Redesigning a three-helix minibinder against a DUF1573 domain

The target is a DUF1573 domain-containing protein from a member of the Rikenellaceae, a family of bacteria. DUF stands for "domain of unknown function", and the sequence used here may be just one domain of the protein.

Target sequence: MMKFEQTSSDFGEVAQGEKVVLFYTFENAGGSDLVIYEAIPSCGCTSPKFDESPVKPGEKRTVEVTFDSDGWSGKQQKSITFKTNGVPDYTTILLSGTVN

The binder is a 93-residue minibinder that meets the target with three helices and the loop between the second and third.

Starting binder sequence: SNKLKELKKIVEKFLNRVLEKEEEDEDDEIIMNILNDAEILVEYLMRKDGKKDESFINYMLNQMEEGLKEVKDEEAAKKLKEIIEKIKEEISQ

Predicted starting complex, target first:
Amino acid sequence: MMKFEQTSSDFGEVAQGEKVVLFYTFENAGGSDLVIYEAIPSCGCTSPKFDESPVKPGEKRTVEVTFDSDGWSGKQQKSITFKTNGVPDYTTILLSGTVN
Amino acid sequence: SNKLKELKKIVEKFLNRVLEKEEEDEDDEIIMNILNDAEILVEYLMRKDGKKDESFINYMLNQMEEGLKEVKDEEAAKKLKEIIEKIKEEISQ
């Protein structure tokens, strides 16, 4: 039960070459330890960082997502899918914005 | 694989075209989500390490195919179907 407070985030407008840092907070809304096996971004330009230790029931954690805008321009939508031992076992978050 | 790199570029171009449209279309959100799923799966398949998780691959393909059923624009649906079929070809190799 990987439950995010927000499943999407708008980073607004950034200049090309800037690195965008976004934070997503989730809770283990289940009754047993949540294990995150993998986080797979839609693009190598997007990197999730998080504490990989098991998440206890009711515990909240933060995923730090970095988007490297170098080489991108215009409107963007990127995603990250997490594989877990929870139900549902896959959870996706989105980020969007504009690179000028 | 050169085919996966080419497919990655095709998906990125299509997504960029949808994102830069001047007029919003009711299909746009569905199409963008399918293309994000395609990006994830192509990146996953390009990984050189380890054994590929078949349940993850099937999950992502199913998400794309379910989304495709909701796309009303026939030309867009045809292009998305071609992308899905190319991904399936890469899985079978």

The site is mostly strand surface: Glu38 to Pro41, Lys75 to Gln77, Ser79, Thr81, Lys83, Tyr90 and Leu94. Loop residues Ser42, Cys43, Gly44, Trp72 and Gly74 line its edges. It therefore mixes greasy patches, polar side chains and charges of both signs.

Every structure and every verdict on binding below is a model's prediction, not a laboratory measurement. All mutations are in the binder. Each candidate is compared with the baseline, the best design so far, and replaces it only by scoring above it.

The first candidate carries Glu39 to Gln and Arg47 to Glu. In the baseline, Glu39 on helix 2 rests against the target's Ser42, while Arg47, in the loop after that helix, forms a salt bridge with the target's Glu38. The pair is predicted to bind far more weakly, and the model finds no dependable placement for either new side chain. Glu47 would put a negative charge near negative Glu38, a likely source of repulsion.

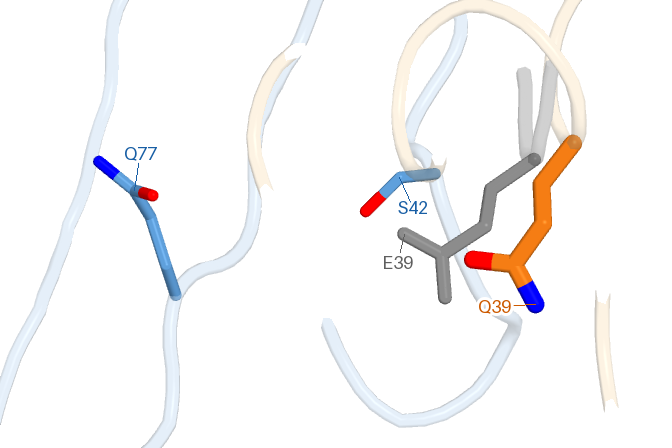
Glu39 to Gln, with the old side chain in gray, the new one in orange and the target's Ser42 and Gln77 in blue. Only one of the repeated predictions is pictured each time, with dashes for its possible hydrogen bonds; the text follows the consensus of the predictions, so the two can differ.

Next come Leu19 to Phe and Ile40 to Val. Leu19 on helix 1 lies against the target's Lys75 and Gln76; the binder's Ile40 on helix 2 covers the target's Ile40, Ser42 and Ser79. Predicted affinity falls steeply, with no reliable pose to read. Valine is only slightly smaller than isoleucine, so the bulkier, aromatic Phe19 may matter more, though the pair cannot settle it.

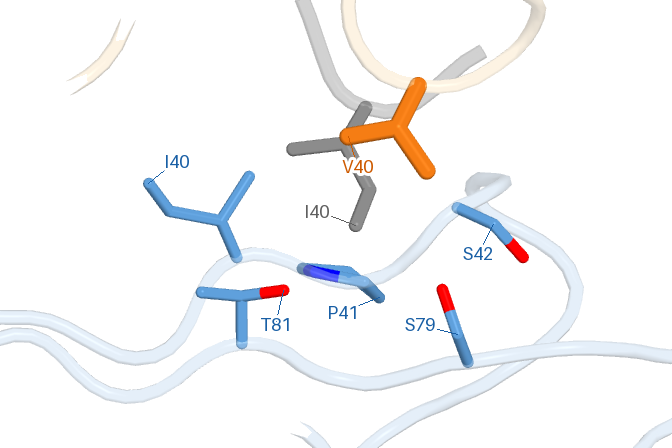
Ile40 to Val, with the target's Ile40, Pro41, Ser42, Ser79 and Thr81.

Another candidate combines Glu12 to Met with Glu43 to Gln. Both glutamates sit at the rim: Glu12 on helix 1 grazes the target's Trp72, and Glu43 on helix 2 skims Pro41 to Gly44. This candidate scores far below the baseline, and its binding pose is uncertain. Both changes remove a negative charge, but such light contacts don't explain so large a drop.

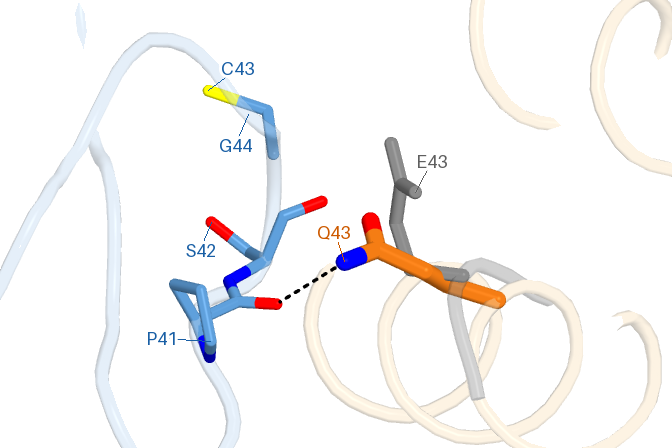
Glu43 to Gln, beside the target's Pro41, Ser42, Cys43 and Gly44.

Arg47 is changed again, this time to Gln, together with Ser55 to Asn. Arg47 holds the salt bridge to the target's Glu38, and Ser55, at the start of helix 3, hydrogen-bonds to the target's Tyr90. The combination is expected to hurt badly, and the modelled pose cannot be trusted. Neutral Gln47 cannot form a salt bridge, which probably contributes.

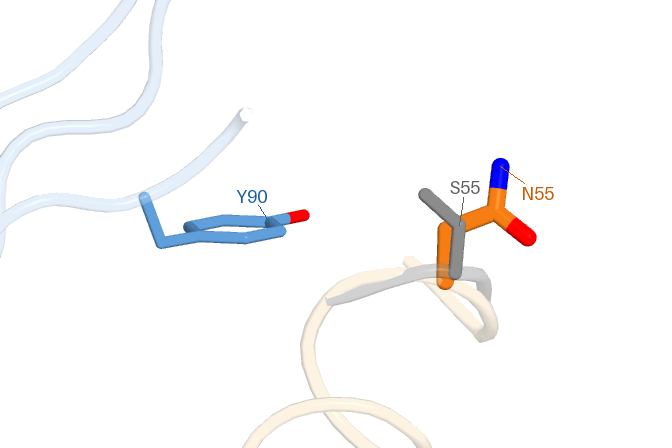
Ser55 to Asn, facing the target's Tyr90.

The following candidate puts two aromatics on helix 2: Glu39 to Phe and Glu43 to Tyr. The old residues touch the target's Ser42 and, lightly, the loop around it. Predicted affinity drops by a large margin, again without a settled arrangement. Bulky Phe39 may suit poorly a spot beside a small, polar serine, but the model offers no contacts to confirm it.

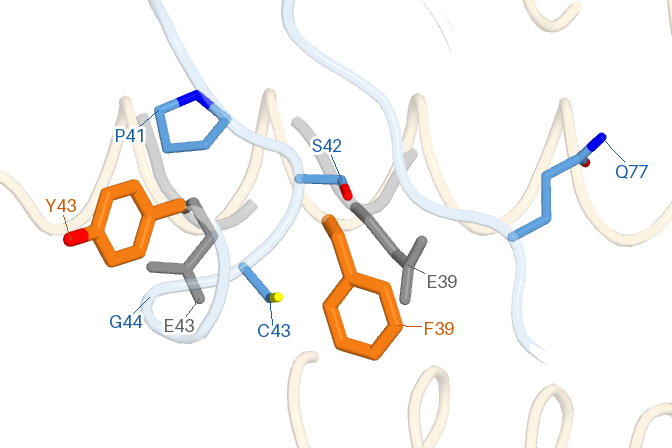
Glu39 to Phe and Glu43 to Tyr, with the target's Pro41, Ser42, Cys43, Gly44 and Gln77.

Helix 2 also hosts Met32 to Tyr and Tyr44 to Trp. Met32 only brushes the target's Gln77, while Tyr44 lies against the target's Ile40. The candidate is predicted to bind far more weakly, this time in a readable pose. Tyr32 bonds to the backbone of Lys75 and covers Gln76 and Gln77, and Trp44 reaches Glu38 as well as Ile40. In exchange, the binder's Glu20 loses its hydrogen bond to Lys75's backbone, Asn36 its bond to Gln77, and Ile40 its contact with Ser79. The larger side chains may be crowding out their neighbors.

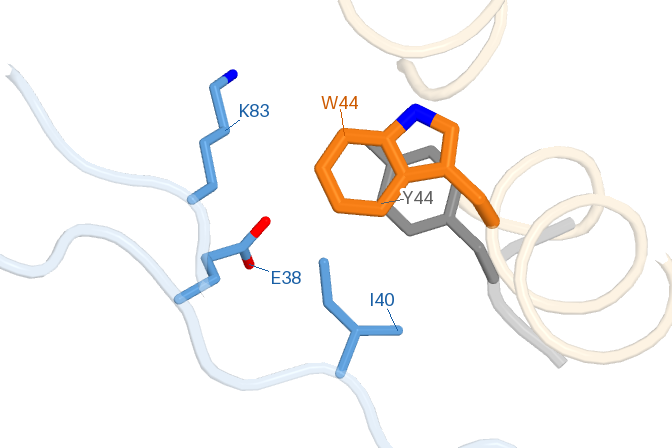
Tyr44 to Trp, near the target's Glu38, Ile40 and Lys83.

On helix 1, Glu12 to Leu is paired with Glu20 to Phe. Glu12 grazes the target's Trp72, and Glu20's side chain hydrogen-bonds to the backbone of Lys75. The result scores far below the baseline, with no believable pose. Phe20 cannot make that hydrogen bond, a plausible part of the loss.

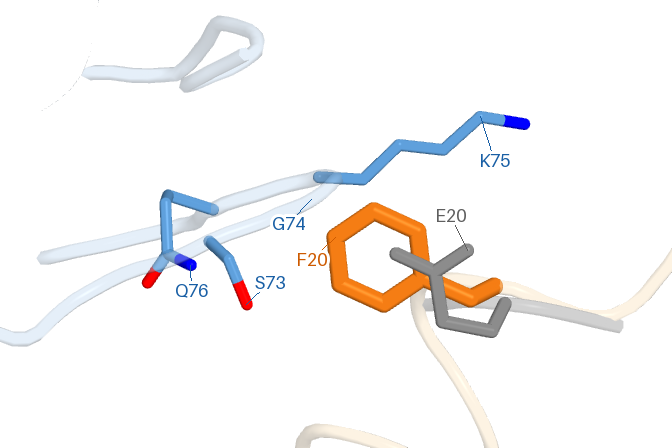
Glu20 to Phe, laid onto the baseline's pose, with the target's Ser73, Gly74, Lys75 and Gln76.

Then Glu43 to Asp and Tyr44 to Asn are tried together. Glu43 skims the Pro41 to Gly44 stretch, and Tyr44 sits on the target's Ile40. This pair is expected to hurt severely, and its placement stays unresolved. Asp43 keeps the negative charge, so the likelier problem is Asn44, which offers a greasy isoleucine a small polar group instead of an aromatic ring.

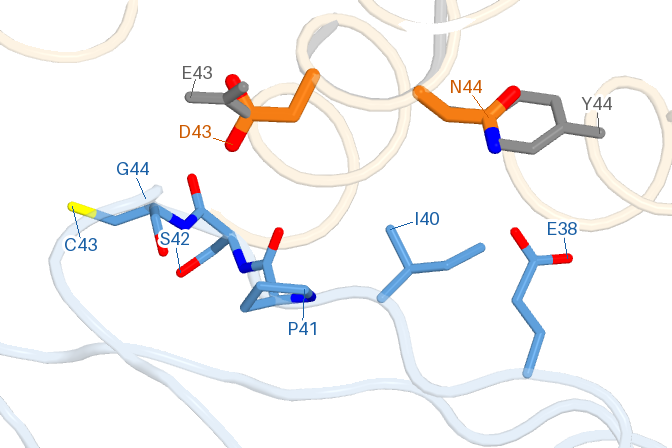
Glu43 to Asp and Tyr44 to Asn, laid onto the baseline's pose, with the target's Glu38, Ile40, Pro41, Ser42, Cys43 and Gly44.

Two phenylalanines follow: Asn33 to Phe on helix 2 and Tyr59 to Phe on helix 3. Asn33 hydrogen-bonds to the target's Gln77; Tyr59 rests on the target's Tyr90. Predicted affinity falls clearly, though less drastically than in the candidates above. Phe59 still covers Tyr90, while Phe33 trades its polar bond for contact with Leu94. Losing the bond to Gln77 probably costs more than the new greasy contact returns.

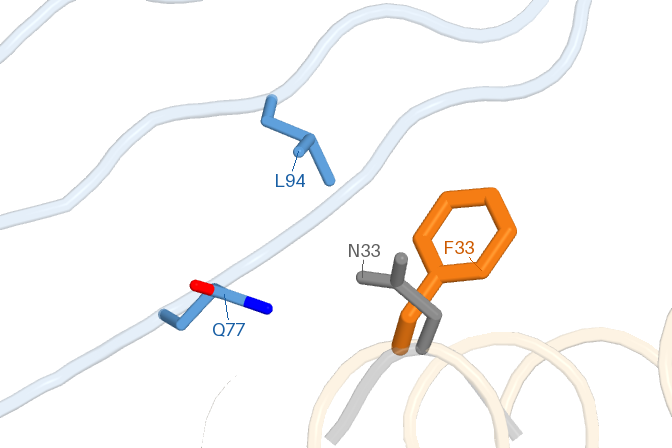
Asn33 to Phe, with the target's Gln77 and Leu94.

Met32 to Lys and Asn36 to Gln make up another candidate. Met32 touches Gln77 lightly, whereas Asn36 hydrogen-bonds to both the side chain and the backbone of Gln77 and lies against Ser79. The candidate scores plainly below the baseline. Its binder shifts on the target: Lys32 finds no lasting partner, Gln36 keeps only the side-chain bond, and Leu19 and Glu20 lose their contacts around Lys75. Glu43 gains a salt bridge with the target's Lys78, and Arg47 a bond to Pro41's backbone. These seem not to make up for the losses.

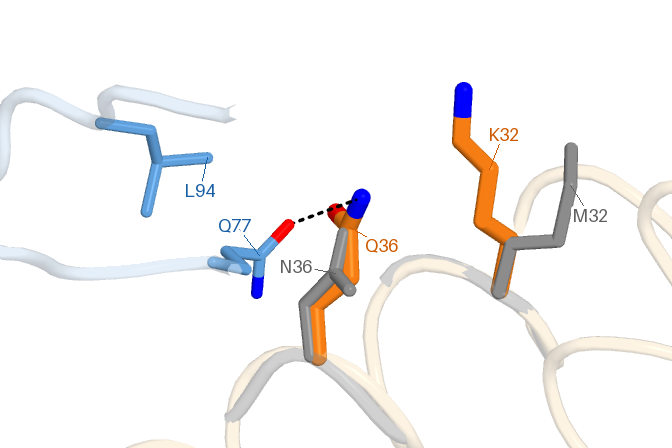
Met32 to Lys and Asn36 to Gln, with the old binder laid onto the new pose, near the target's Gln77 and Leu94.

The next mutations are Glu20 to Ile and Arg47 to Lys. Glu20 bonds to the backbone of the target's Lys75, and Arg47 pairs with the target's Glu38. Together they are predicted to bind far more weakly, in no pose worth interpreting. Lys47 keeps the positive charge, so charge alone doesn't explain the fall; Ile20's inability to hydrogen-bond through its side chain may contribute.

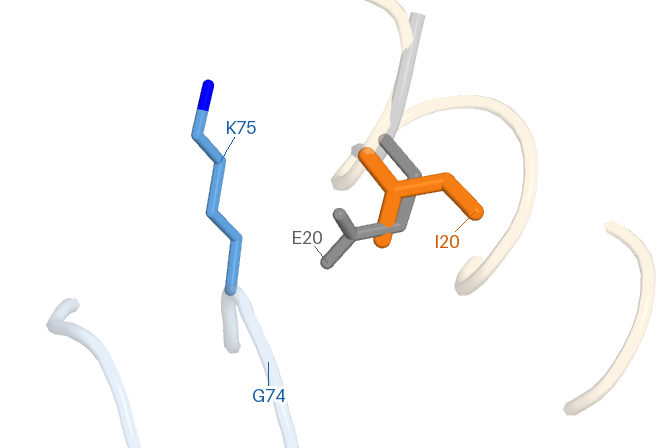
Glu20 to Ile, laid onto the baseline's pose, with the target's Gly74 and Lys75.

Asn36 to Asp now joins Ile40 to Pro. Asn36 supplies the two bonds to Gln77, and the binder's Ile40 covers the target's Ile40, Ser42 and Ser79. Predicted affinity collapses, and so does confidence in the pose. Proline within a helix usually disrupts it, which is probably reason enough, whatever Asp36 adds.

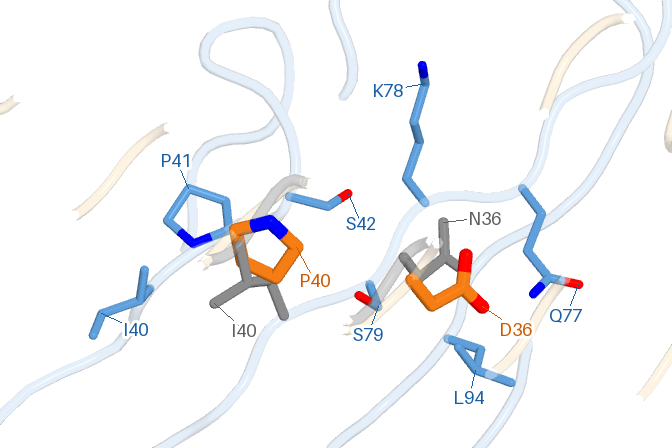
Asn36 to Asp and Ile40 to Pro, laid onto the baseline's pose, with the target's Ile40, Pro41, Ser42, Gln77, Lys78, Ser79 and Leu94.

Position 40 changes once more, to Ser, alongside Phe56 to Ile. Phe56 on helix 3 covers the target's Ile40 and Tyr90, and its backbone hydrogen-bonds to Tyr90. This candidate is predicted to bind far more tightly and becomes the new baseline. Ser40 makes only light contact, but Ile56 keeps its backbone bond and now also reaches Glu38 and Lys83. Nearby, Arg47 adds a bond to Ala39's backbone, and Ser55 gains one to Lys83 plus a backbone bond to Tyr90. Smaller side chains may let this region sit closer; how the two mutations share the gain is unknown.

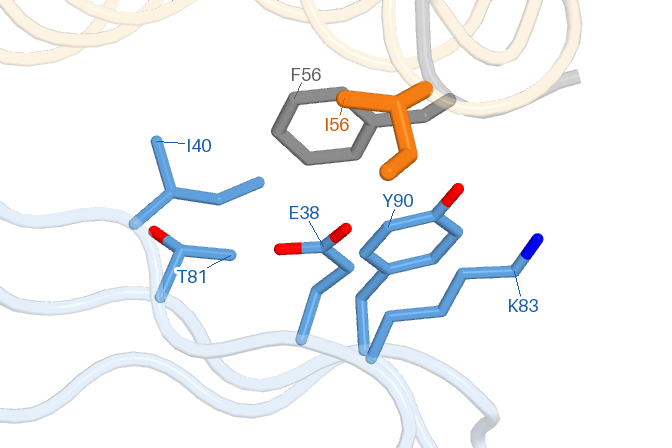
Phe56 to Ile, with the target's Glu38, Ile40, Thr81, Lys83 and Tyr90.

From this baseline, the next candidate has Leu15 to Gln and Glu39 to Ser. Leu15 on helix 1 just reaches the target's Gln77, and Glu39 rests against Ser42. It scores above the baseline by a clear margin, so both mutations are carried forward. Gln15 touches Gln77 as lightly as before, and Ser39 still meets Ser42. Met32 now lies against Gln77, while Asn36 loses its bond to that residue's backbone. A small polar side chain may simply suit Ser42, but the contacts explain the gain only in part.

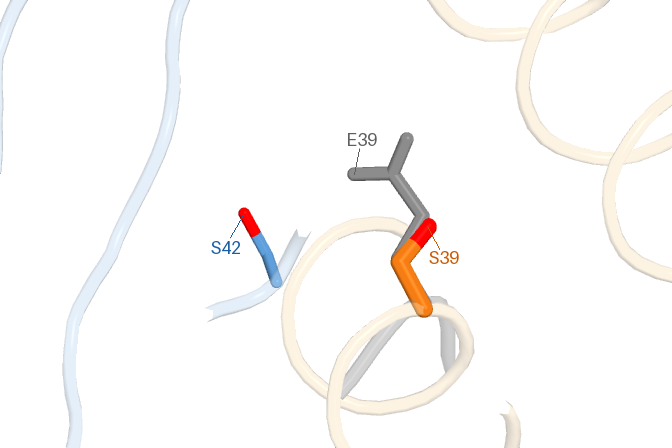
Glu39 to Ser, beside the target's Ser42.

Glu43 to Tyr returns, now with Ser55 to Asp. In the new baseline Glu43 lies against the target's Cys43, while Ser55 bonds to Lys83 through its side chain and to Tyr90 through its backbone. The pair is expected to hurt badly, and no pose can be relied on. A negative Asp55 should in principle suit positive Lys83, so charge doesn't explain the result.

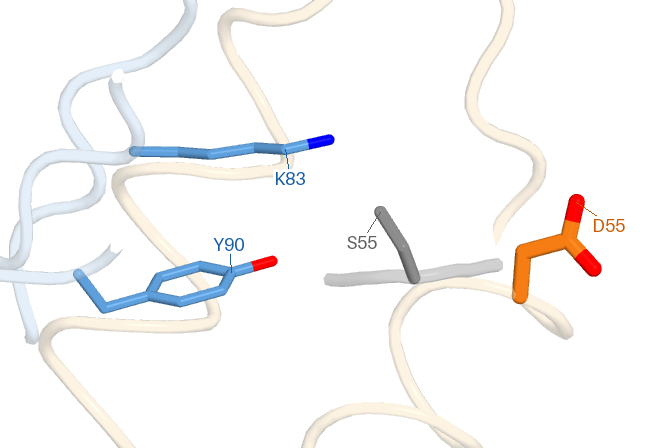
Ser55 to Asp, laid onto the baseline's pose, with the target's Lys83 and Tyr90.

Lys3 to Met, on helix 1, and Asp25 to Thr, in a loop, come next. Neither original residue has a lasting contact with the target. Predicted affinity is essentially unchanged, so the baseline stays. The new residues don't engage the target either, which fits the flat result.

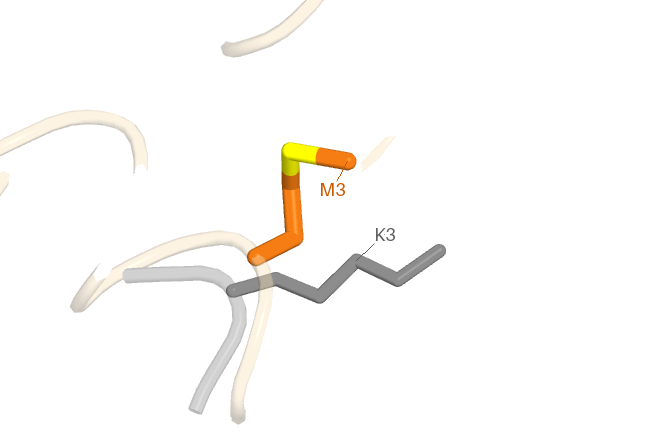
Lys3 to Met, where no target residue is close enough to be drawn.

Glu43 to Tyr appears again, with Tyr59 to His. Glu43 lies against the target's Cys43 and Tyr59 against Tyr90. The candidate scores level with the baseline, which is kept. Tyr43 spreads over Pro41, Cys43 and Gly44, and His59 still covers Tyr90, probably because it too is aromatic. Since Tyr43 is tolerated here, Asp55 becomes the likelier culprit in the earlier pairing, unless His59 is compensating.

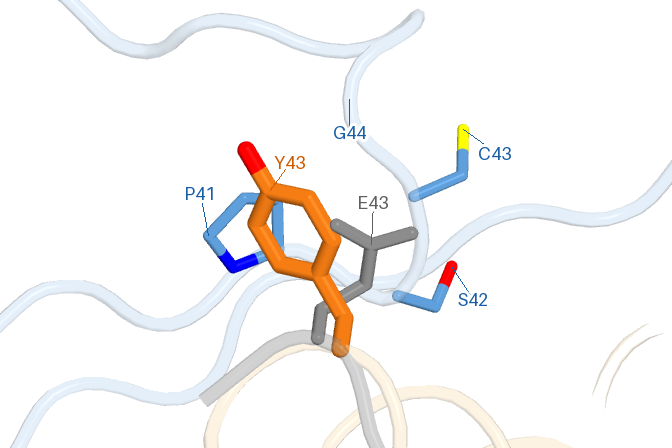
Glu43 to Tyr, with the target's Pro41, Ser42, Cys43 and Gly44.

Tyr59 to His is then combined with Met60 to Leu, also on helix 3. Tyr59 covers the target's Tyr90, and Met60 touches Ile40 and Thr81. No real change is predicted, and the baseline holds. His59 keeps its place on Tyr90, while Leu60 loses steady contact, which suggests that Met60's contacts contribute little.

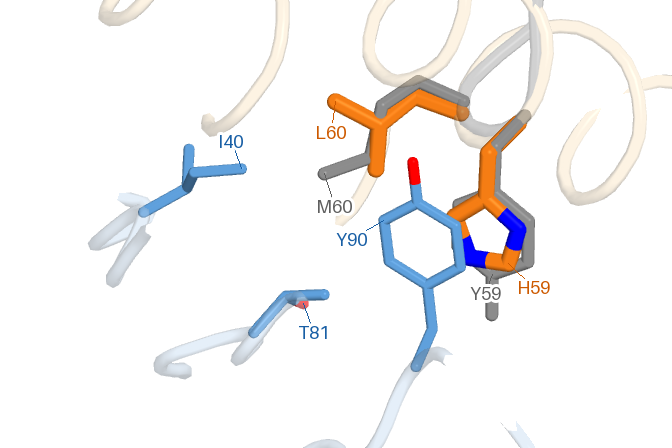
Tyr59 to His and Met60 to Leu, with the target's Ile40, Thr81 and Tyr90.

The last candidate joins Arg47 to Ala with Tyr59 to Glu. Arg47 provides the salt bridge to Glu38 and the bond to Ala39's backbone; Tyr59 rests on Tyr90. It is predicted to bind far more weakly, without a dependable pose. Ala47 can form neither of Arg47's side-chain interactions, and Glu59 is not aromatic, so either change could be to blame.

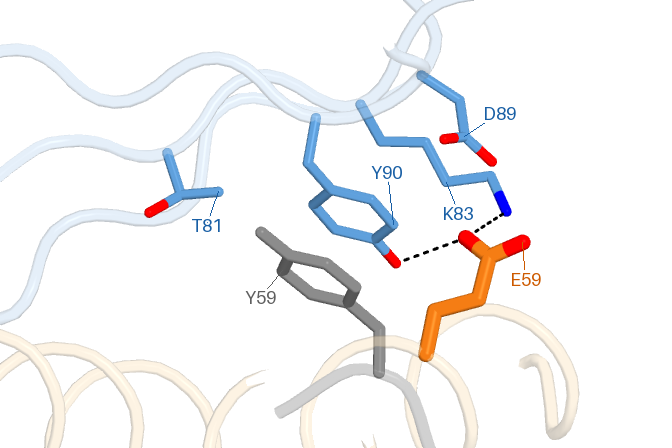
Tyr59 to Glu, with the target's Thr81, Lys83, Asp89 and Tyr90.

The overall best is therefore the baseline with Leu15 to Gln, Glu39 to Ser, Ile40 to Ser and Phe56 to Ile, predicted to bind far more tightly than the starting design.

Final binder sequence: SNKLKELKKIVEKFQNRVLEKEEEDEDDEIIMNILNDASSLVEYLMRKDGKKDESIINYMLNQMEEGLKEVKDEEAAKKLKEIIEKIKEEISQ

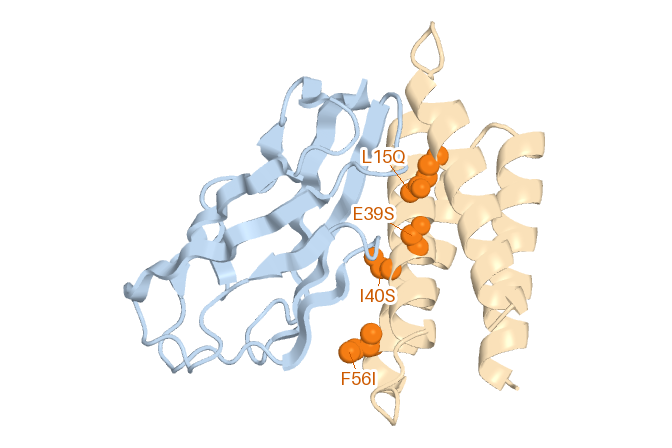
The whole final complex, with the target in pale blue, the binder in pale orange and the side chains that differ from the start as orange spheres.

What does this target want from a binder? Nearly every lesson comes from paired mutations, so each keeps some doubt. Around the target's Glu38, the predictions favor arginine at position 47: Glu, Gln, Lys and Ala all appear in much weaker candidates. Near Lys83 and Tyr90, they favor a small serine at 55 over Asn or Asp, and isoleucine at 56, though that gain came jointly with Ser40. Asp53 also forms a salt bridge with Lys83, but it was never varied.

On helix 2, the predictions favor Asn36 facing Gln77 and Ser79, Tyr44 on the target's Ile40, and small serines at 39 and 40 by Ser42. On helix 1, they favor Leu19 and a hydrogen-bonding Glu20 along Lys75. Position 59 seems to need an aromatic ring over Tyr90, with His doing as well as Tyr. Positions 43 and 60 look more forgiving in the final background, and 3 and 25 hardly matter.

The things to avoid are a negative charge opposite Glu38, proline inside helix 2, and greasy or bulky replacements for polar residues that already hydrogen-bond to the strands.